How does a small protein grip a site that is part exposed β-strand and part helix? A strand edge needs backbone hydrogen-bond partners, the nonpolar side chains beside it need covering, and nearby charges need water or a countercharge. This is the problem that hydrogenase expression protein HupK from Corynebacterium poses for an 80-residue minibinder. All structures and binding effects described here are computed, not measured.

Target sequence: MLPTLRKGAADAANLGFVHEVALSMQLAKVVTRAAEGRTVRCVHLRIGALRQVVPETLSYAWNFVSRDASLGEAKLDIDWVPAVIECPLGHRSEVGPLDGLVCPECSQPGHVISGEEFTIVDIDVDINA

Starting binder: QRTMKIFIDLEFDKNGKPVGLVFIFPRSDGGLSEDEAKAEAKRRVRELVDPDEEFELEKVTEDEDGNLYFFFRRKKKQQQ

In silico complex, binder last:
């Protein structure tokens, strides 16, 4: 069950964005702690294609959550990381979420090189005037 | 107008909870000893995550420039 929210974020949760609202709330908690009272201008994220997160939906939820958290100036900057596998023969291939982890050239299973990320890399904050 | 970057390098699990953190300490410029950097990294973990979440140091690596990387991961809770 989500914690109590202001009306804007509660409206997003009621429209079926519960997962993205919950992620945004955790994001806001960490960002607030890292900022130590400074104004946050940008939150830089890496999100992998295998994480089953829709970037546009996350950004929409963030607009509500960030305002509730006094981070209303903070924009998300999302680096989308494609799912890439490497097979035993050394082929590296981008795969879709429905393609499985099988090399399209040799049909052998590969291991994931990228695409599982959900990371805050850094934030941009104001230097105090 | 003027901004600075604060590096966090924090990974979230599928439920949006912190599960991994990496702290990087340069060796050069009179930097911290490995023991001092370890203590500082542990302090920073406590600042960023909830107090009831236990993290442990998983590994320490050094890159070719001598920078130390401290990898922390959330401990799995065991059934009693």

Each step mutates the running best, initially this starting binder, and is compared with it.

L48I, in the binder's first helix, comes out behind in the prediction. Leucine rests against target A34 and hydrogen-bonds through its backbone to target R33. Isoleucine keeps the bond but loses A34, perhaps because its earlier branch point fits less well in these surroundings.

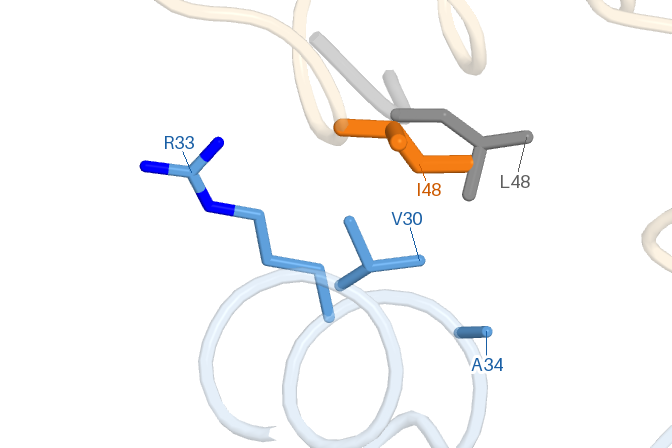
L48I beside target V30, R33 and A34, with the old side chain gray, the new one orange and target residues blue. Dashes in these pictures mark polar contacts in a single prediction; the text goes by what most predictions agree on, which may be fewer bonds.

D50R, in the loop after that helix, falls far behind in the prediction. Aspartate forms salt bridges with target K29 and R33, whereas the mutant cannot be placed reliably. Arginine presumably turns attraction to this positive patch into repulsion.

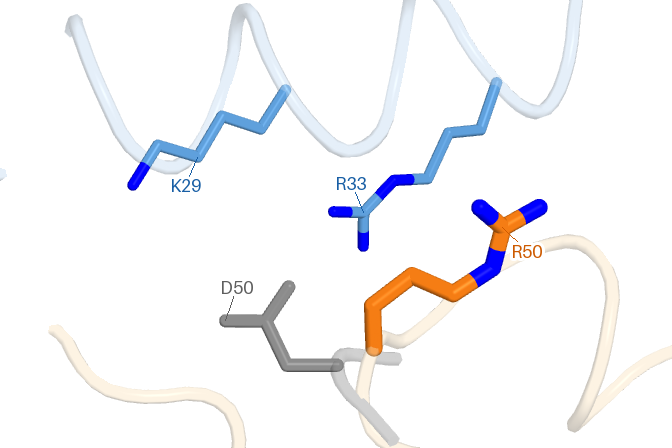
D50R with target K29 and R33.

N15D/E47L/L48I comes out ahead in the prediction and becomes the running best. Loop position 15 makes no lasting contact either way. In the helix, E47 sat near the like-charged target E36, while L47 lies against target R33 and E36, plausibly easing repulsion. I48 now reaches target V30 and A34. Binder R43 gains a salt bridge to E36, though binder F7 loosens from target D122. L48I lost ground alone, so its companions seem to matter, but neither can be credited individually.

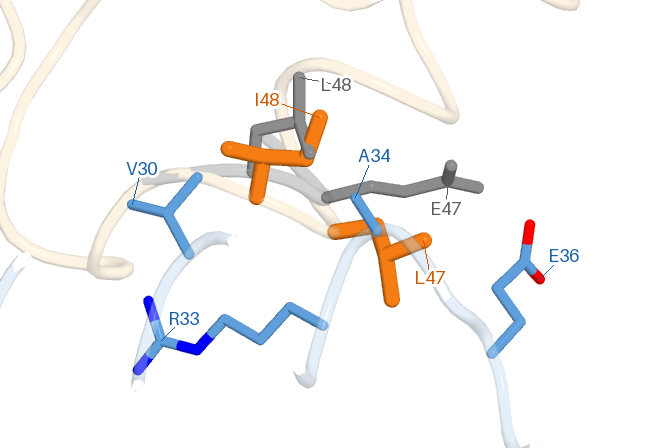
L48I and E47L with target V30, R33, A34 and E36.

With E11P, in the second strand, the prediction puts the design far behind. Both residues only graze target F118 and T119, so direct contacts explain little. Proline lacks an amide hydrogen and restricts the backbone, which may strain this strand.

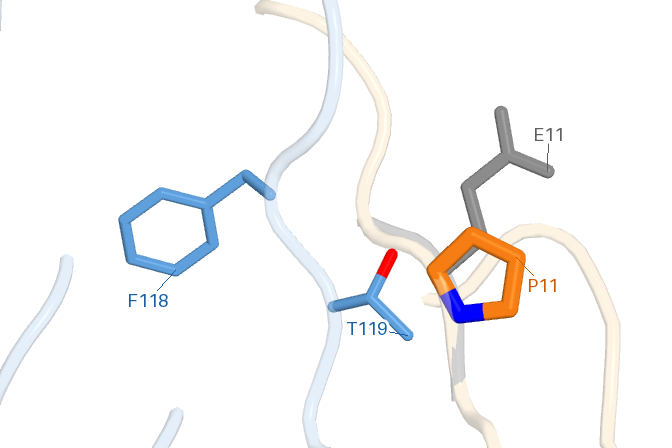
E11P with target F118 and T119.

I6T/L10Q/E11Y finishes far behind in the prediction. In the first strand, I6 pairs its backbone with target I123 and covers I123 and V125. In the second, L10 bonds to target I120 and touches V30. The mutant adopts a different pose, with no stable contact at any mutated position. Making two nonpolar contacts polar at once is a likely cause.

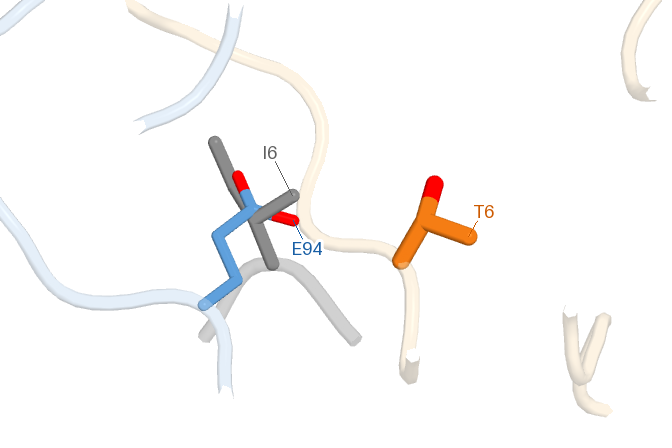
I6T with target E94, the old binder laid onto the new pose.

F7M/G16Q/R43N also lands far behind in the prediction. First-strand M7 gains contact with target D122, and loop residue Q16 hydrogen-bonds to target H19. However, N43 gives up the salt bridge to target E36, and binder F12, L47 and I48 each lose some packing on the target helix. These losses apparently outweigh the gains.

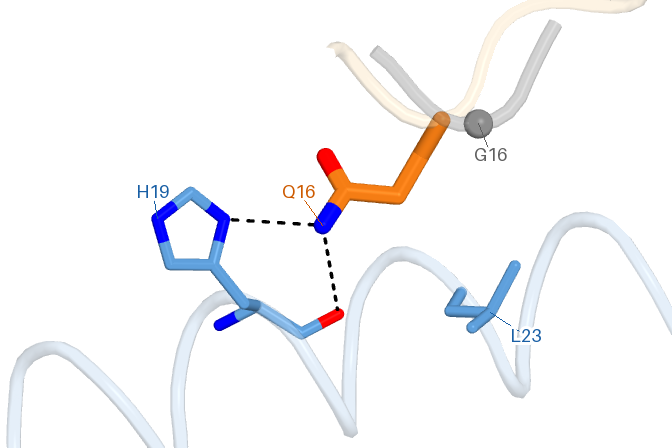
G16Q with target H19 and L23.

R2F, near the binder's N-terminus, comes out about level in the prediction and is not kept. Either residue pairs with target I127 through backbone atoms, which probably explains why such different side chains serve equally.

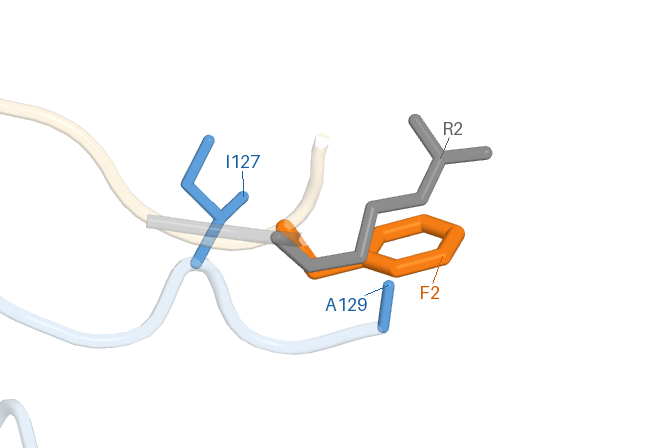
R2F with target I127 and A129.

The prediction leaves F7H/D13N/I48Y far behind. H7, like F7, only brushes target V121 and D122, and loop residue N13 retains the backbone bond to target R51. Y48 keeps target A34 but loses V30 and the bond to R33. The ring may be too bulky here, although its effect is not isolated.

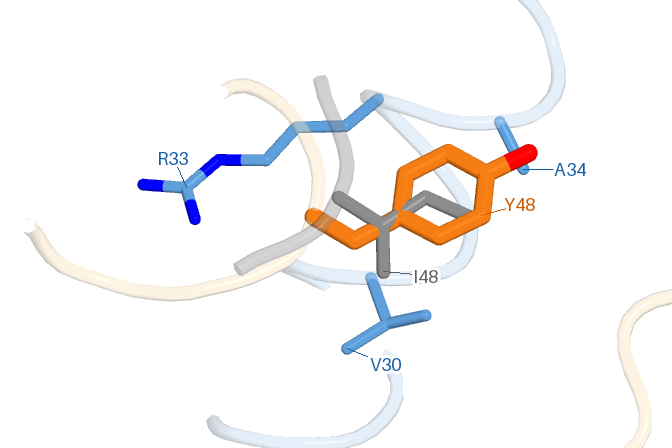
I48Y with target V30, R33 and A34.

F7L/I8V/I48Q drops far behind in the prediction, and no trustworthy pose emerges. I8, just past the first strand, had bonded to the backbone of target V121 and leaned on I123. Shortening it while making position 48 polar may strip nonpolar contact from both the target's strand and its helix.

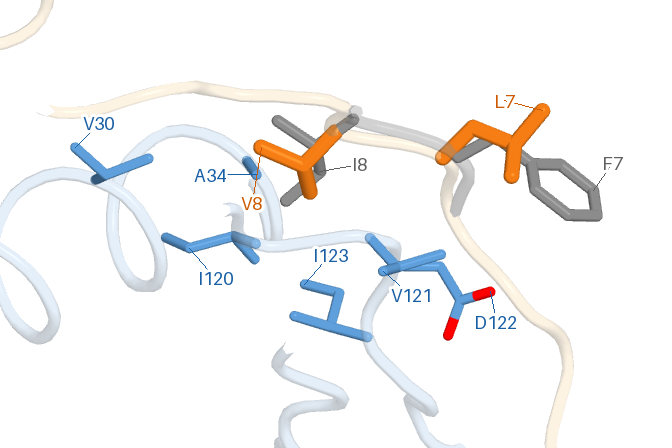
I8V and F7L with target V30, A34, I120, V121, D122 and I123.

D13E comes out far behind in the prediction. The charge and the backbone bond to target R51 survive, but neighboring binder F12 loses target V30. That hardly accounts for so large a change; the longer side chain may disturb the binder's loop.

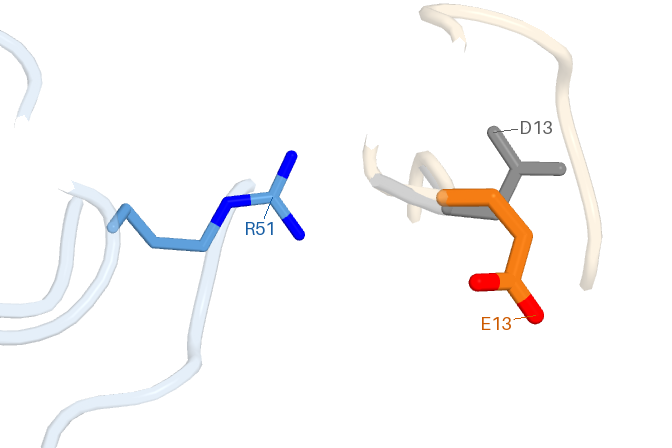
D13E with target R51.

F7W/K14E/I48S ends up far behind in the prediction, with no dependable placement on the target. F7 and loop residue K14 made only glancing contacts, whereas I48 covered target V30 and A34. Small, polar serine is therefore a suspect, though the larger ring and the charge reversal could contribute.

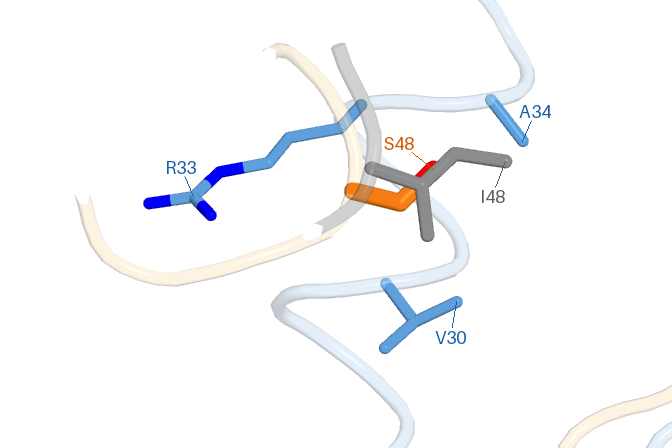
I48S with target V30, R33 and A34.

L10H puts the design far behind in the prediction. Leucine touched target V30 while its backbone bonded to target I120; with histidine, the pose becomes uncertain. A rigid, polar ring probably fits poorly between the target's helix and strand.

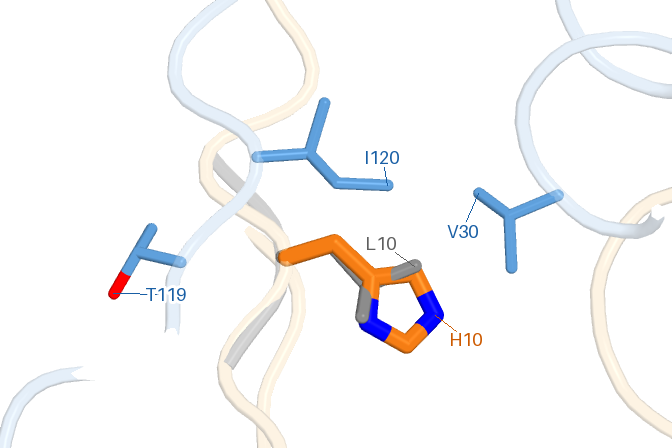
L10H with target V30, T119 and I120.

I8E/R43H/L47M trails far behind in the prediction. E8 loses the bond to target V121 and the packing on I123, H43 loses the salt bridge to target E36, and M47 only skims target R33. Binder K5 also parts from target D124. A carboxylate among nonpolar side chains is likely costly, but the blame cannot be divided.

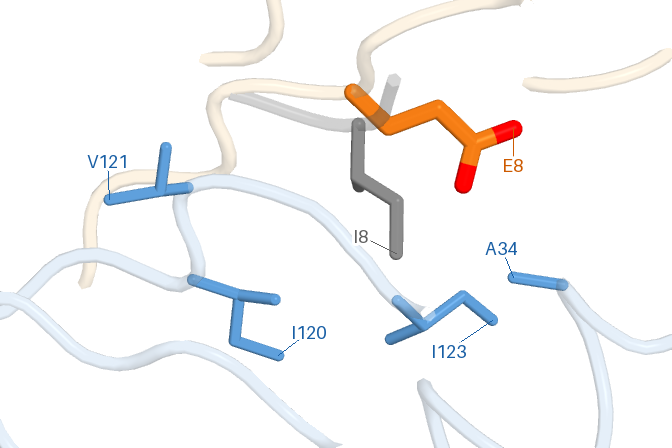
I8E with target A34, I120, V121 and I123.

For K5L/I6G/G16A, the predicted result is far behind. The pose shifts: first-strand L5 trades salt bridges with target D122 and D124 for contact with A34 and I123, and G6 loses its hold on target I123 and V125. A16 touches target L23, but binder R2, T3 and M4 shed contacts. Losing charge pairing and adding a flexible glycine may unsettle the strand pairing.

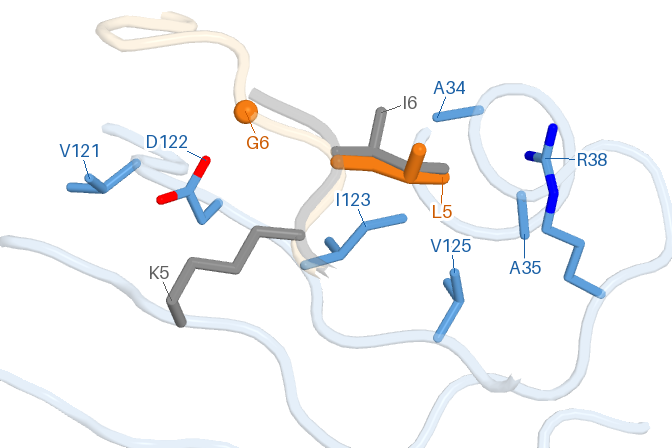
K5L and I6G with target A34, A35, R38, V121, D122, I123 and V125.

K5R roughly ties in the prediction, so lysine stays. Arginine preserves the salt bridges to target D122 and D124 and adds some packing on D122, suggesting that charge matters more here than shape.

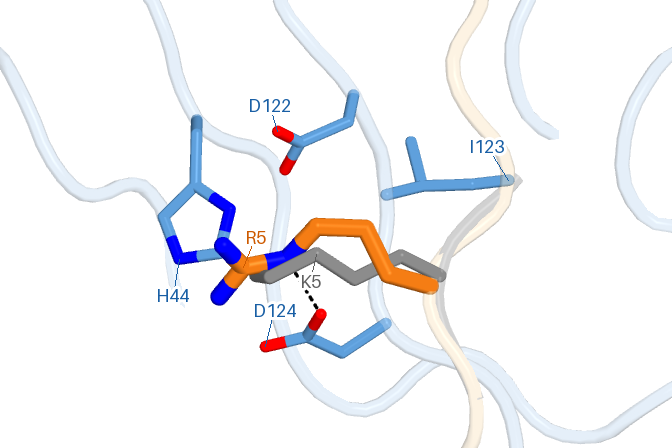
K5R with target H44, D122, I123 and D124.

I8M moves ahead in the prediction and becomes the running best. Methionine keeps the bond to target V121 and the contact with I123, and also reaches I120. Its longer, flexible chain probably fills this nonpolar space better. Binder G16 additionally gains a backbone bond to target Q26.

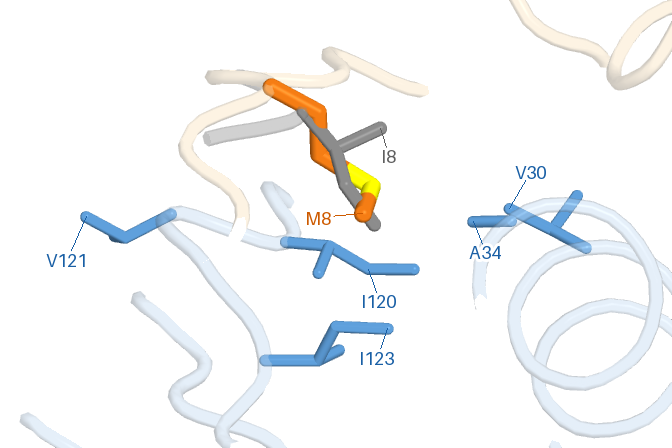
I8M with target V30, A34, I120, V121 and I123.

Q1S/L10T/F12L comes out about even in the prediction and is not carried forward. Terminal S1 just brushes target R41 and D126. In the second strand, T10 and L12 keep their backbone bonds, but both lose target V30, and L12 also loses L27. Binder I48 leaves V30 too, and G16 loses its bond to target Q26. Binder P18 moves onto V30, which may partly compensate.

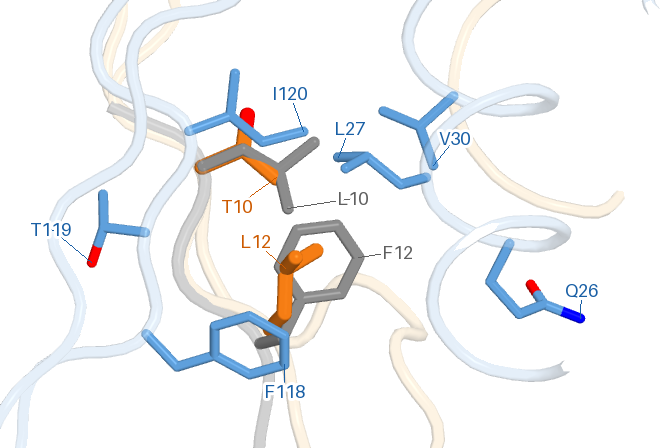
F12L and L10T with target Q26, L27, V30, F118, T119 and I120.

The best design overall carries I8M/N15D/E47L/L48I. It comes out far ahead of the start in the prediction, with a confidently modelled interface.

Final binder: QRTMKIFMDLEFDKDGKPVGLVFIFPRSDGGLSEDEAKAEAKRRVRLIVDPDEEFELEKVTEDEDGNLYFFFRRKKKQQQ

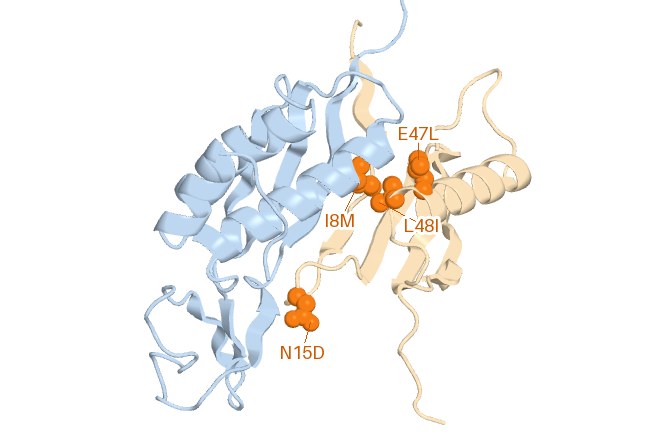
The whole final complex, with the target pale blue, the binder pale orange and side chains that differ from the start as orange spheres.

The predictions favor a binder that pairs its backbone along the target from F118 to I127, using positions 2, 4, 6, 8, 9, 10 and 12. Nonpolar side chains at 4, 6 and 8 cover target I120, I123, V125 and I127, with methionine preferred to isoleucine at 8. Binder L10 and F12 extend this cover toward the target helix, though threonine and leucine are tolerated there in combination with Q1S. Medium-sized aliphatic residues at 47 and 48 suit the helix around target V30, R33 and A34.

Around that core, the favored charges are complementary: lysine or arginine at binder position 5 for target D122 and D124, aspartate at 50 for target K29 and R33, and probably arginine at 43 for target E36. The clearest things to avoid, each far behind in the prediction on its own, are arginine at 50, histidine at 10, proline at 11 and glutamate at 13. Combined mutations also argue, less directly, against glycine or polar residues at 6, a charge at 8, and polar or bulky residues at 48.